Side-chain swaps in a nanobody against an Hpt domain protein

The target is an Hpt domain protein from Candidatus Accumulibacter. The site is a mostly helical surface with a short stretch of loop. All structures and binding outcomes here are predictions from modeled complexes, not measurements.

Target sequence: MDSIDSDADATPTFDPSIVQSLPMVADGSNPEFADRVLDMFTRNATTLLAAIDSAMQQGDAKALQRSAHTLKSSSATVGAMALSEKARDLEMRLRAGELPGTDWPQALRGAYDDFASALTRHRAAAEVAKAT

Starting nanobody: QVQLVESGGGLVQAGGTLKLSCAASGSTDNIALMAWYRQAPGKQRELVASIYEGVLTYYADSVKGRFTISKDNAENTLYLRMNSLKPEDTAVYYCKARVLRPGGPTDYWGQGTQVTVSS

Co-folded model of the target and the binder:
């Protein structure tokens, strides 16, 4: 009924406070470093998603597990927490010996797209604030 | 859960070089950022240099071009090569590691190593 009082997902799509807490960002000496980190993540994540697609097609469980592990860690470091949790779920299932369904590459890509949309909205809001 | 031990400090004449080390041990797999800070007597602790994911570096303007931060991933050791040292670089140098854990990031600090630059 009243979802207004619950204004936070337990696992956010994008938590910008993570990159904003970087020391050179937080103290104002280099706020652009946050965008450098986010841009690096975006490039690396698209490479990892392609690697996951390839590992699934080749049946390479070790490569799949390595890519899921890396995506989990790098997503968390930039505040892409929902994507990080999805990658963690895949990693945990692979460690348990489960064969992932063929829908996992699309599920991860969907979570990444959600993050990318949230980042775009965040950057658009920041540009409006600068113009005022 | 992460222990940081600095070494390599000492007394050096102006224009000299020192290399600081910070050995990280414990649960080091999730270290996202490592940094060097310094604190001179009567001053606040200030960021000197940092390295994010072992790749992206940042340097304070006062040390840019003279100091180089690097990380040896195999040894889990952070370095600061300090060239062209000045008396103004005299301080206790601290290593920091930011670790991502369930529930959010946590910062760990070393105990510091003294660098003294004489004129």
């Amino acid at each position: 009924m009243d979802s207004i009082d619950s204004d936070a997902d337990a696992t956010p799509t994008f938590d910008p406070s993570i990159v904003q807490s970087l020391p050179m960002v937080a103290d104002g000496s280099n706020p652009e470093f946050a965008d450098r980190v986010l841009d690096m993540f975006t490039r690396n994540a698209t490479t990892l998603l392609a690697a996951i697609d390839s590992a699934m097609q080749q049946g390479d469980a070790k490569a799949l597990q390595r890519s899921a592990h890396t995506l989990k860690s790098s997503s968390a470091t930039v505040g892409a927490m929902a994507l990080s949790e999805k990658a963690r779920d895949l990693e945990m299932r692979l460690r348990a010996g489960e064969l992932p369904g063929t829908d996992w590459p699309q599920a991860l890509r969907g979570a990444y797209d959600d993050f990318a949309s949230a980042l775009t909205r965040h950057r658009a809001a920041a540009e409006v604030a600068k113009a005022t | 859960q992460v222990q940081l031990v600095e070494s390599g400090g000492g007394l050096v004449q102006a224009g000299g070089t020192l290399k600081l080390s910070c050995a990280a041990s414990g649960s080091t797999d999730n270290i996202a950022l490592m940094a060097w800070y310094r604190q001179a007597p009567g001053k606040q602790r200030e960021l000197v240099a940092s390295i994010y994911e072992g790749v992206l570096t940042y340097y304070a303007d006062s040390v840019k071009g003279r100091f180089t931060i690097s990380k040896d991933n195999a040894e889990n050791t952070l370095y600061l090569r300090m060239n062209s040292l000045k008396p103004e670089d005299t301080a206790v140098y601290y290593c920091k590691a930011r670790v991502l854990r369930p529930g959010g990031p946590t910062d760990y600090w070393g105990q510091g190593t003294q660098v003294t630059v004489s004129s």

Numbering is sequential along each chain, with no antibody scheme applied. The binder's CDR2 lies against target Phe33, Arg36, Val37, Met40 and Thr77, while CDR1 and framework Leu47 cover target Leu22 to Met24. CDR3 reaches target Ile18, Ser21, Ala76 and Thr77. Each design is built from the best so far, called the parent sequence, and compared with it.

With Y58I in CDR2, predicted binding goes down. Binder Tyr58 rests against target Met24, Asn30 and Phe33 and hydrogen-bonds to Ser29, whereas isoleucine keeps only Phe33. The binder shifts, gaining contacts with target His69, Ser73 and Thr77 but losing others with Leu22 and Pro23. A broad ring may help seat it.

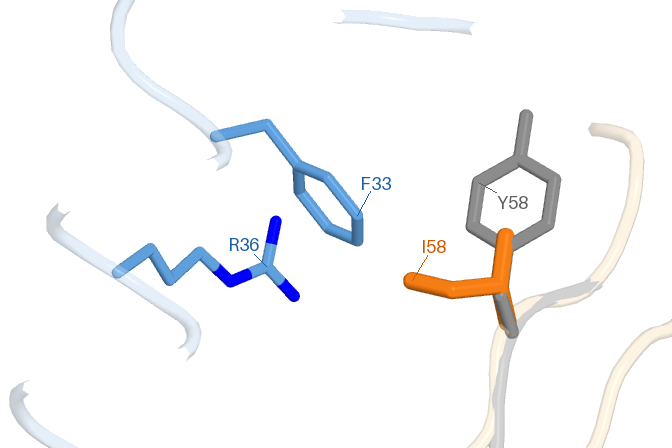
Y58I near target Phe33 and Arg36, with the old binder laid onto the new pose, the old side chain gray, the new one orange and target residues blue. In every panel, a dashed line is a polar contact in that particular model; some don't hold up in repeat predictions, and the text doesn't count them.

Carrying Y58E, the modeled complex appears far less stable than with the parent sequence. No reliable pose emerges. Glutamate removes the ring and would bring a charge beside target Met24 and Phe33, probably a poor match for these nonpolar side chains.

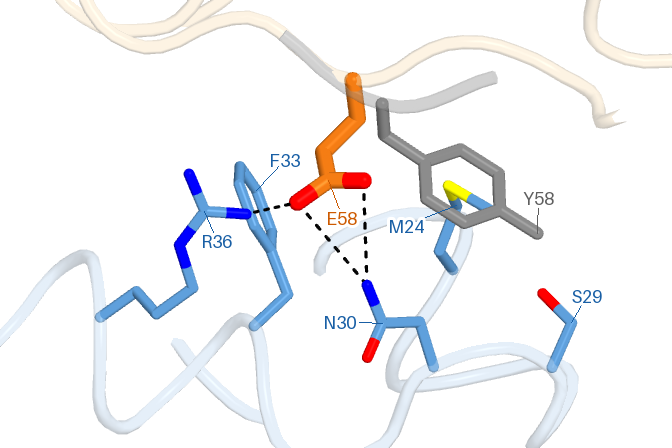
Y58E with target Met24, Ser29, Asn30, Phe33 and Arg36.

The S50M+R98N design is compared with the parent sequence, and its predicted binding is judged far worse. In CDR2, Ser50 only grazes target Met24, while methionine packs against Leu22, Pro23 and Met24. In CDR3, however, asparagine loses Arg98's hydrogen bonds to target Ser21. Binder Leu33, Leu47 and Tyr52 also lose contacts, so crowding, missing bonds or both could be responsible.

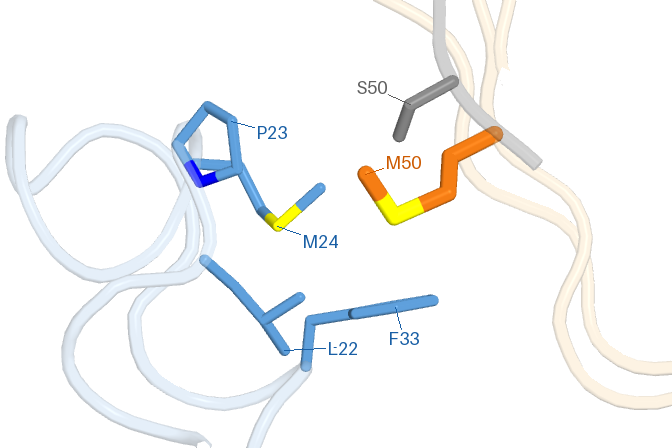
S50M with target Leu22, Pro23, Met24 and Phe33.

With Y52K in CDR2, predicted binding drops sharply. Binder Tyr52 lies on target Phe33, Val37 and Met40 and hydrogen-bonds to Thr77. The lysine design cannot be placed with confidence, plausibly because burying a charge in this hydrophobic patch is costly.

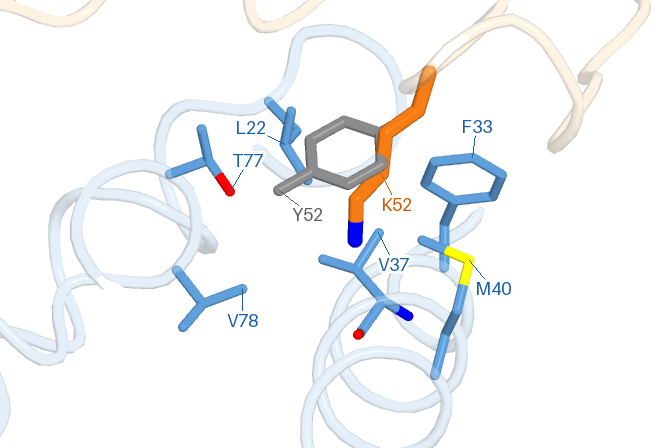
Y52K laid onto the earlier pose, with target Leu22, Phe33, Val37, Met40, Thr77 and Val78.

Carrying N30L+Y58F, the modeled complex appears less stable. Binder Asn30, in CDR1, only brushes target Ser73, and leucine finds no lasting partner. Phe58 keeps the ring's packing but lacks the hydroxyl that bonds to target Ser29. That loss may matter, though the two swaps cannot be separated.

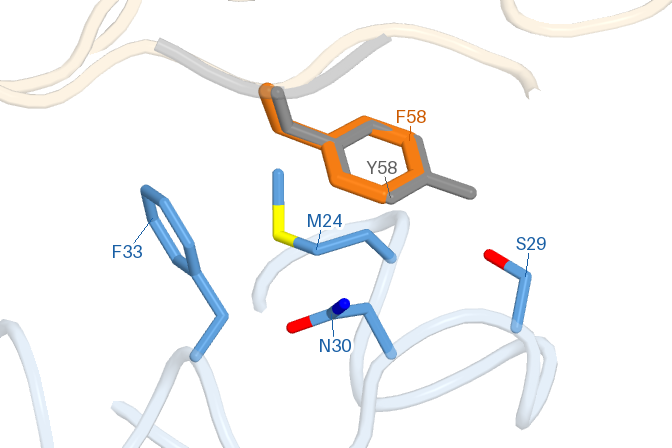
Y58F with target Met24, Ser29, Asn30 and Phe33.

Set against the parent sequence, E53I is predicted to bind far worse. Glu53, in CDR2, packs against target Met40 and hydrogen-bonds to Thr77. Isoleucine touches both, but its side chain cannot form the bond, suggesting that nonpolar contact is a poor substitute here.

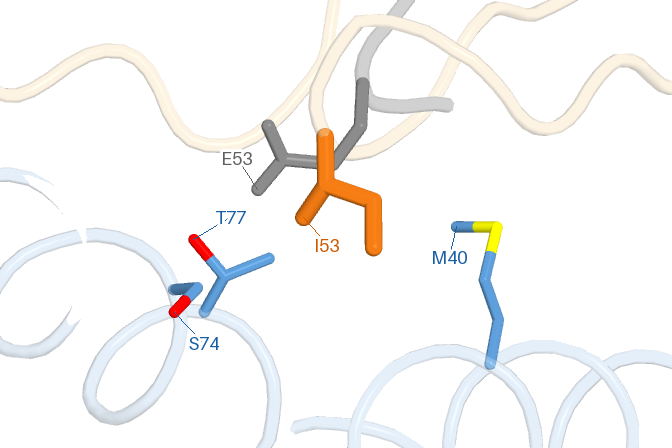
E53I with target Met40, Ser74 and Thr77.

With T57P+Y58F, expected binding falls steeply, and no dependable pose is found. Binder Thr57 only skims target Phe33 and Arg36, but proline restricts the backbone and removes its amide hydrogen, which could distort CDR2. The hydroxyl missing from position 58 may also contribute.

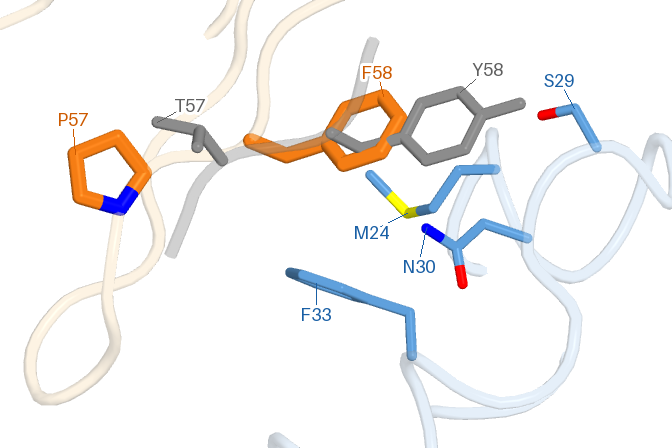
T57P+Y58F with target Met24, Ser29, Asn30 and Phe33.

Carrying Y52F+Y58W, the modeled complex appears more stable, and this design becomes the parent sequence. Binder Phe52 gives up the hydrogen bonds to target Thr77 but packs against it and Leu22, as well as Phe33, Val37 and Met40. Binder Trp58 covers target Met24, Asn30 and Phe33 without bonding to Ser29, and binder Leu33 loses touch with target Leu22. Better aromatic packing may outweigh the lost bonds, though neither swap can be credited alone.

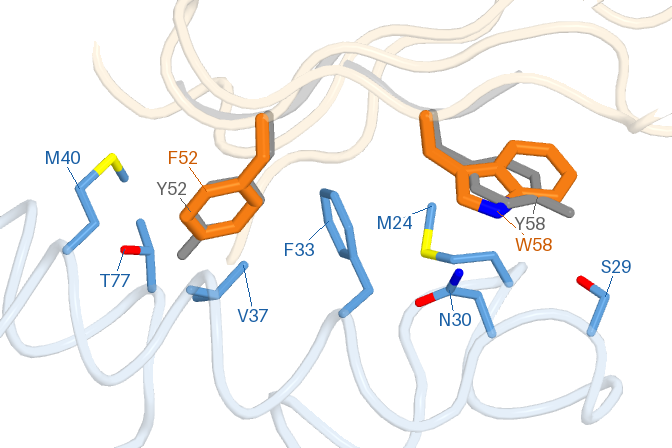
Y52F+Y58W with target Met24, Ser29, Asn30, Phe33, Val37, Met40 and Thr77.

E53I is now assessed in the new parent sequence, and its predicted binding is judged far worse. Isoleucine retains only the contact with target Met40. The same result in two backgrounds supports a role for glutamate's hydrogen bond to target Thr77.

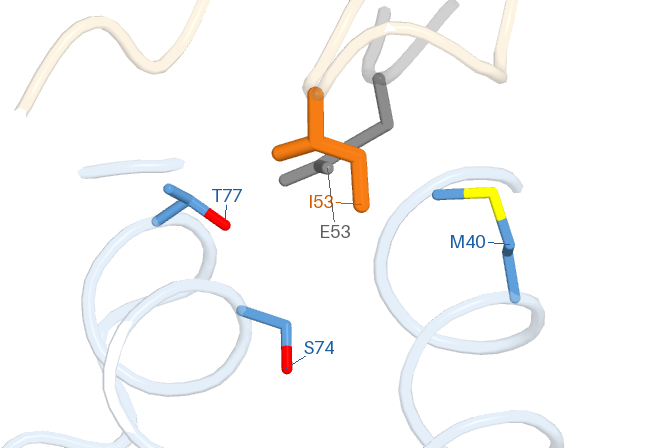
E53I beside target Met40, Ser74 and Thr77.

With S50Y, computed binding goes down by a wide margin. The small binder serine makes only glancing contact with target Met24, and the tyrosine design has no convincing pose. There may simply be no room for a ring here.

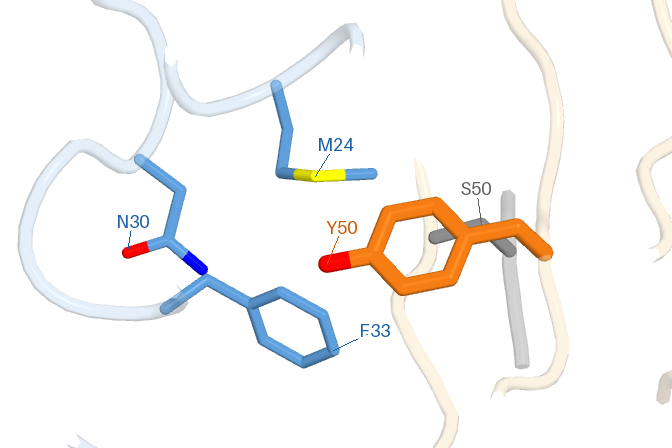
S50Y with target Met24, Asn30 and Phe33.

Carrying L100V in CDR3, the modeled complex appears more stable, so the swap joins the parent sequence. Valine keeps leucine's contacts with target Ala76 and Thr77 and adds Ile18. Binder Arg98 gains a hydrogen bond to the backbone of target Ile18 and packs against Ser21, while binder Leu33 regains target Leu22. The shorter side chain may let the loop settle closer.

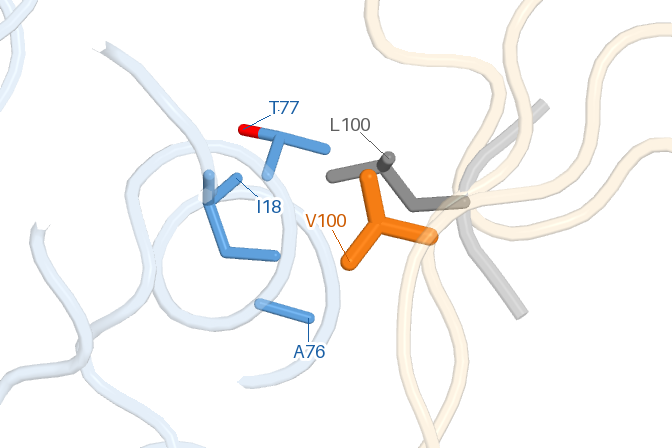
L100V with target Ile18, Ala76 and Thr77.

Compared with the parent sequence, F52Y+L56W is predicted to bind far worse and yields no trustworthy pose. Binder Phe52 and Leu56 share target Phe33, Val37 and Met40, with Phe52 also reaching Leu22, Thr77 and Val78, and Leu56 reaching Arg36. Earlier designs accommodate Tyr52, so crowding by tryptophan is a reasonable but unproven explanation.

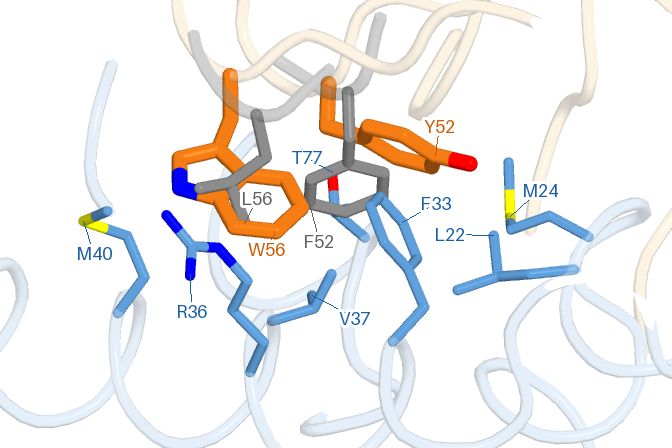
F52Y+L56W with target Leu22, Met24, Phe33, Arg36, Val37, Met40 and Thr77.

With S50D+L56N, predicted binding declines steeply, and the binder's placement is uncertain. Aspartate would put a charge near target Met24, while asparagine would put a polar amide against Phe33, Val37 and Met40. Either group could be costly to remove from water.

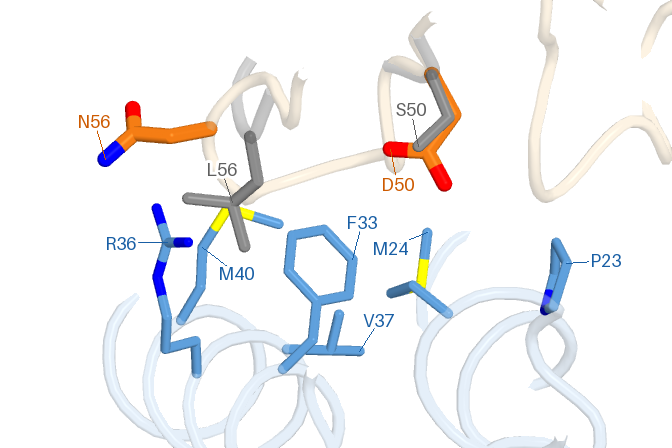
S50D+L56N laid onto the earlier pose, with target Pro23, Met24, Phe33, Arg36, Val37 and Met40.

Carrying A32Y in CDR1, the modeled complex appears more stable, and the swap is carried forward. Tyrosine rests against target Thr77, just as alanine does. Meanwhile, binder Phe52 loses target Thr77 and Val78, and binder Arg98 loses its bond to target Ile18. The ring might cover more surface, but the contacts do not explain the gain.

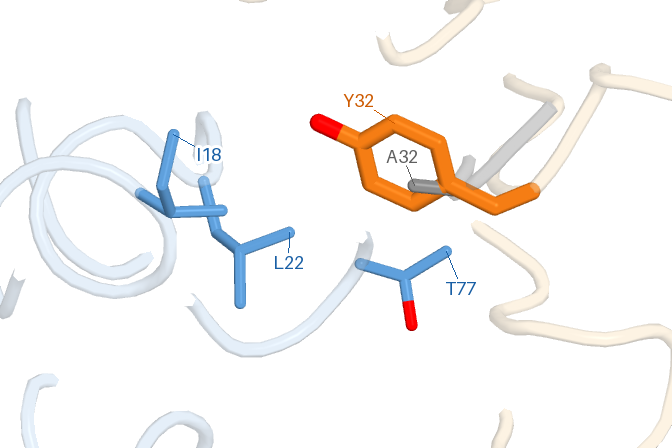
A32Y with target Ile18, Leu22 and Thr77.

The T57I design is weighed against the parent sequence, and its predicted binding is judged about equivalent, so threonine stays. By now the backbone of binder Thr57 hydrogen-bonds to target Arg36, whereas isoleucine only brushes Phe33 and Arg36. That bond seems to contribute little.

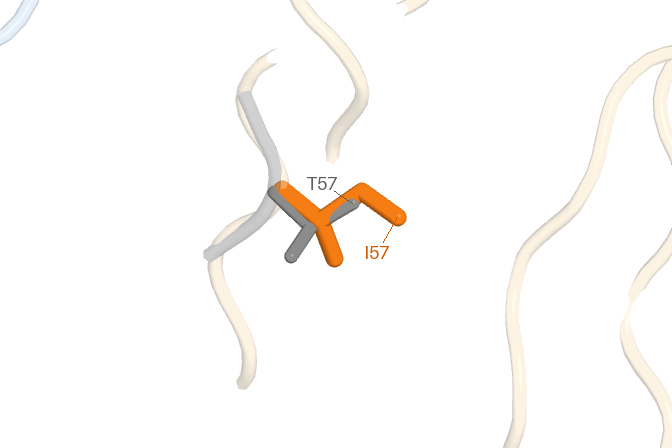
T57I, with no target residue close enough to be drawn.

The best design overall carries A32Y+Y52F+Y58W+L100V. It is predicted to bind far better than the starting nanobody, and its interface is modeled with confidence.

Final sequence: QVQLVESGGGLVQAGGTLKLSCAASGSTDNIYLMAWYRQAPGKQRELVASIFEGVLTWYADSVKGRFTISKDNAENTLYLRMNSLKPEDTAVYYCKARVVRPGGPTDYWGQGTQVTVSS

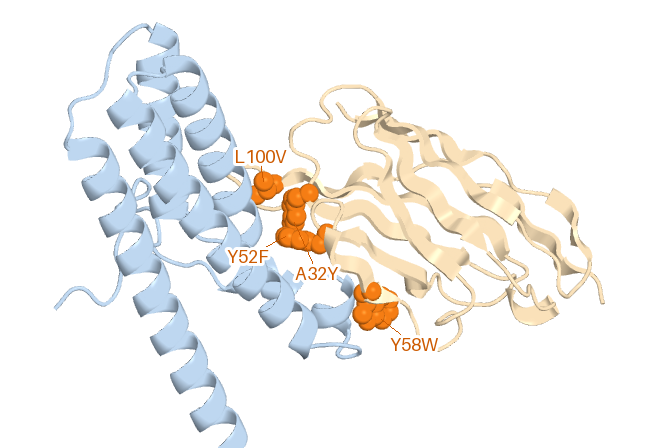
The whole final complex, with the target pale blue, the binder pale orange and side chains that differ from the start as orange spheres.

Against this target, the predictions favor a CDR2 that covers the hydrophobic patch of Met24, Phe33, Val37 and Met40. Binder Phe52 and Trp58, favored as a pair, supply the aromatic surface, with Leu56 alongside. Position 53 is best kept as glutamate, hydrogen-bonded to target Thr77, and the preferred design also retains Arg98, bonded to target Ser21. Around target Ala76 and Thr77, the models prefer a compact valine at binder position 100 and tyrosine at 32.

The predictions disfavor lysine at binder position 52, glutamate or isoleucine at 58, isoleucine at 53 and a bulky ring in place of Ser50. Paired swaps also cast doubt on proline at 57 and on replacing Leu56 with something larger or polar. Overall, they favor snug, uncharged side chains over the nonpolar patch, with polar partners kept for target Thr77 and Ser21.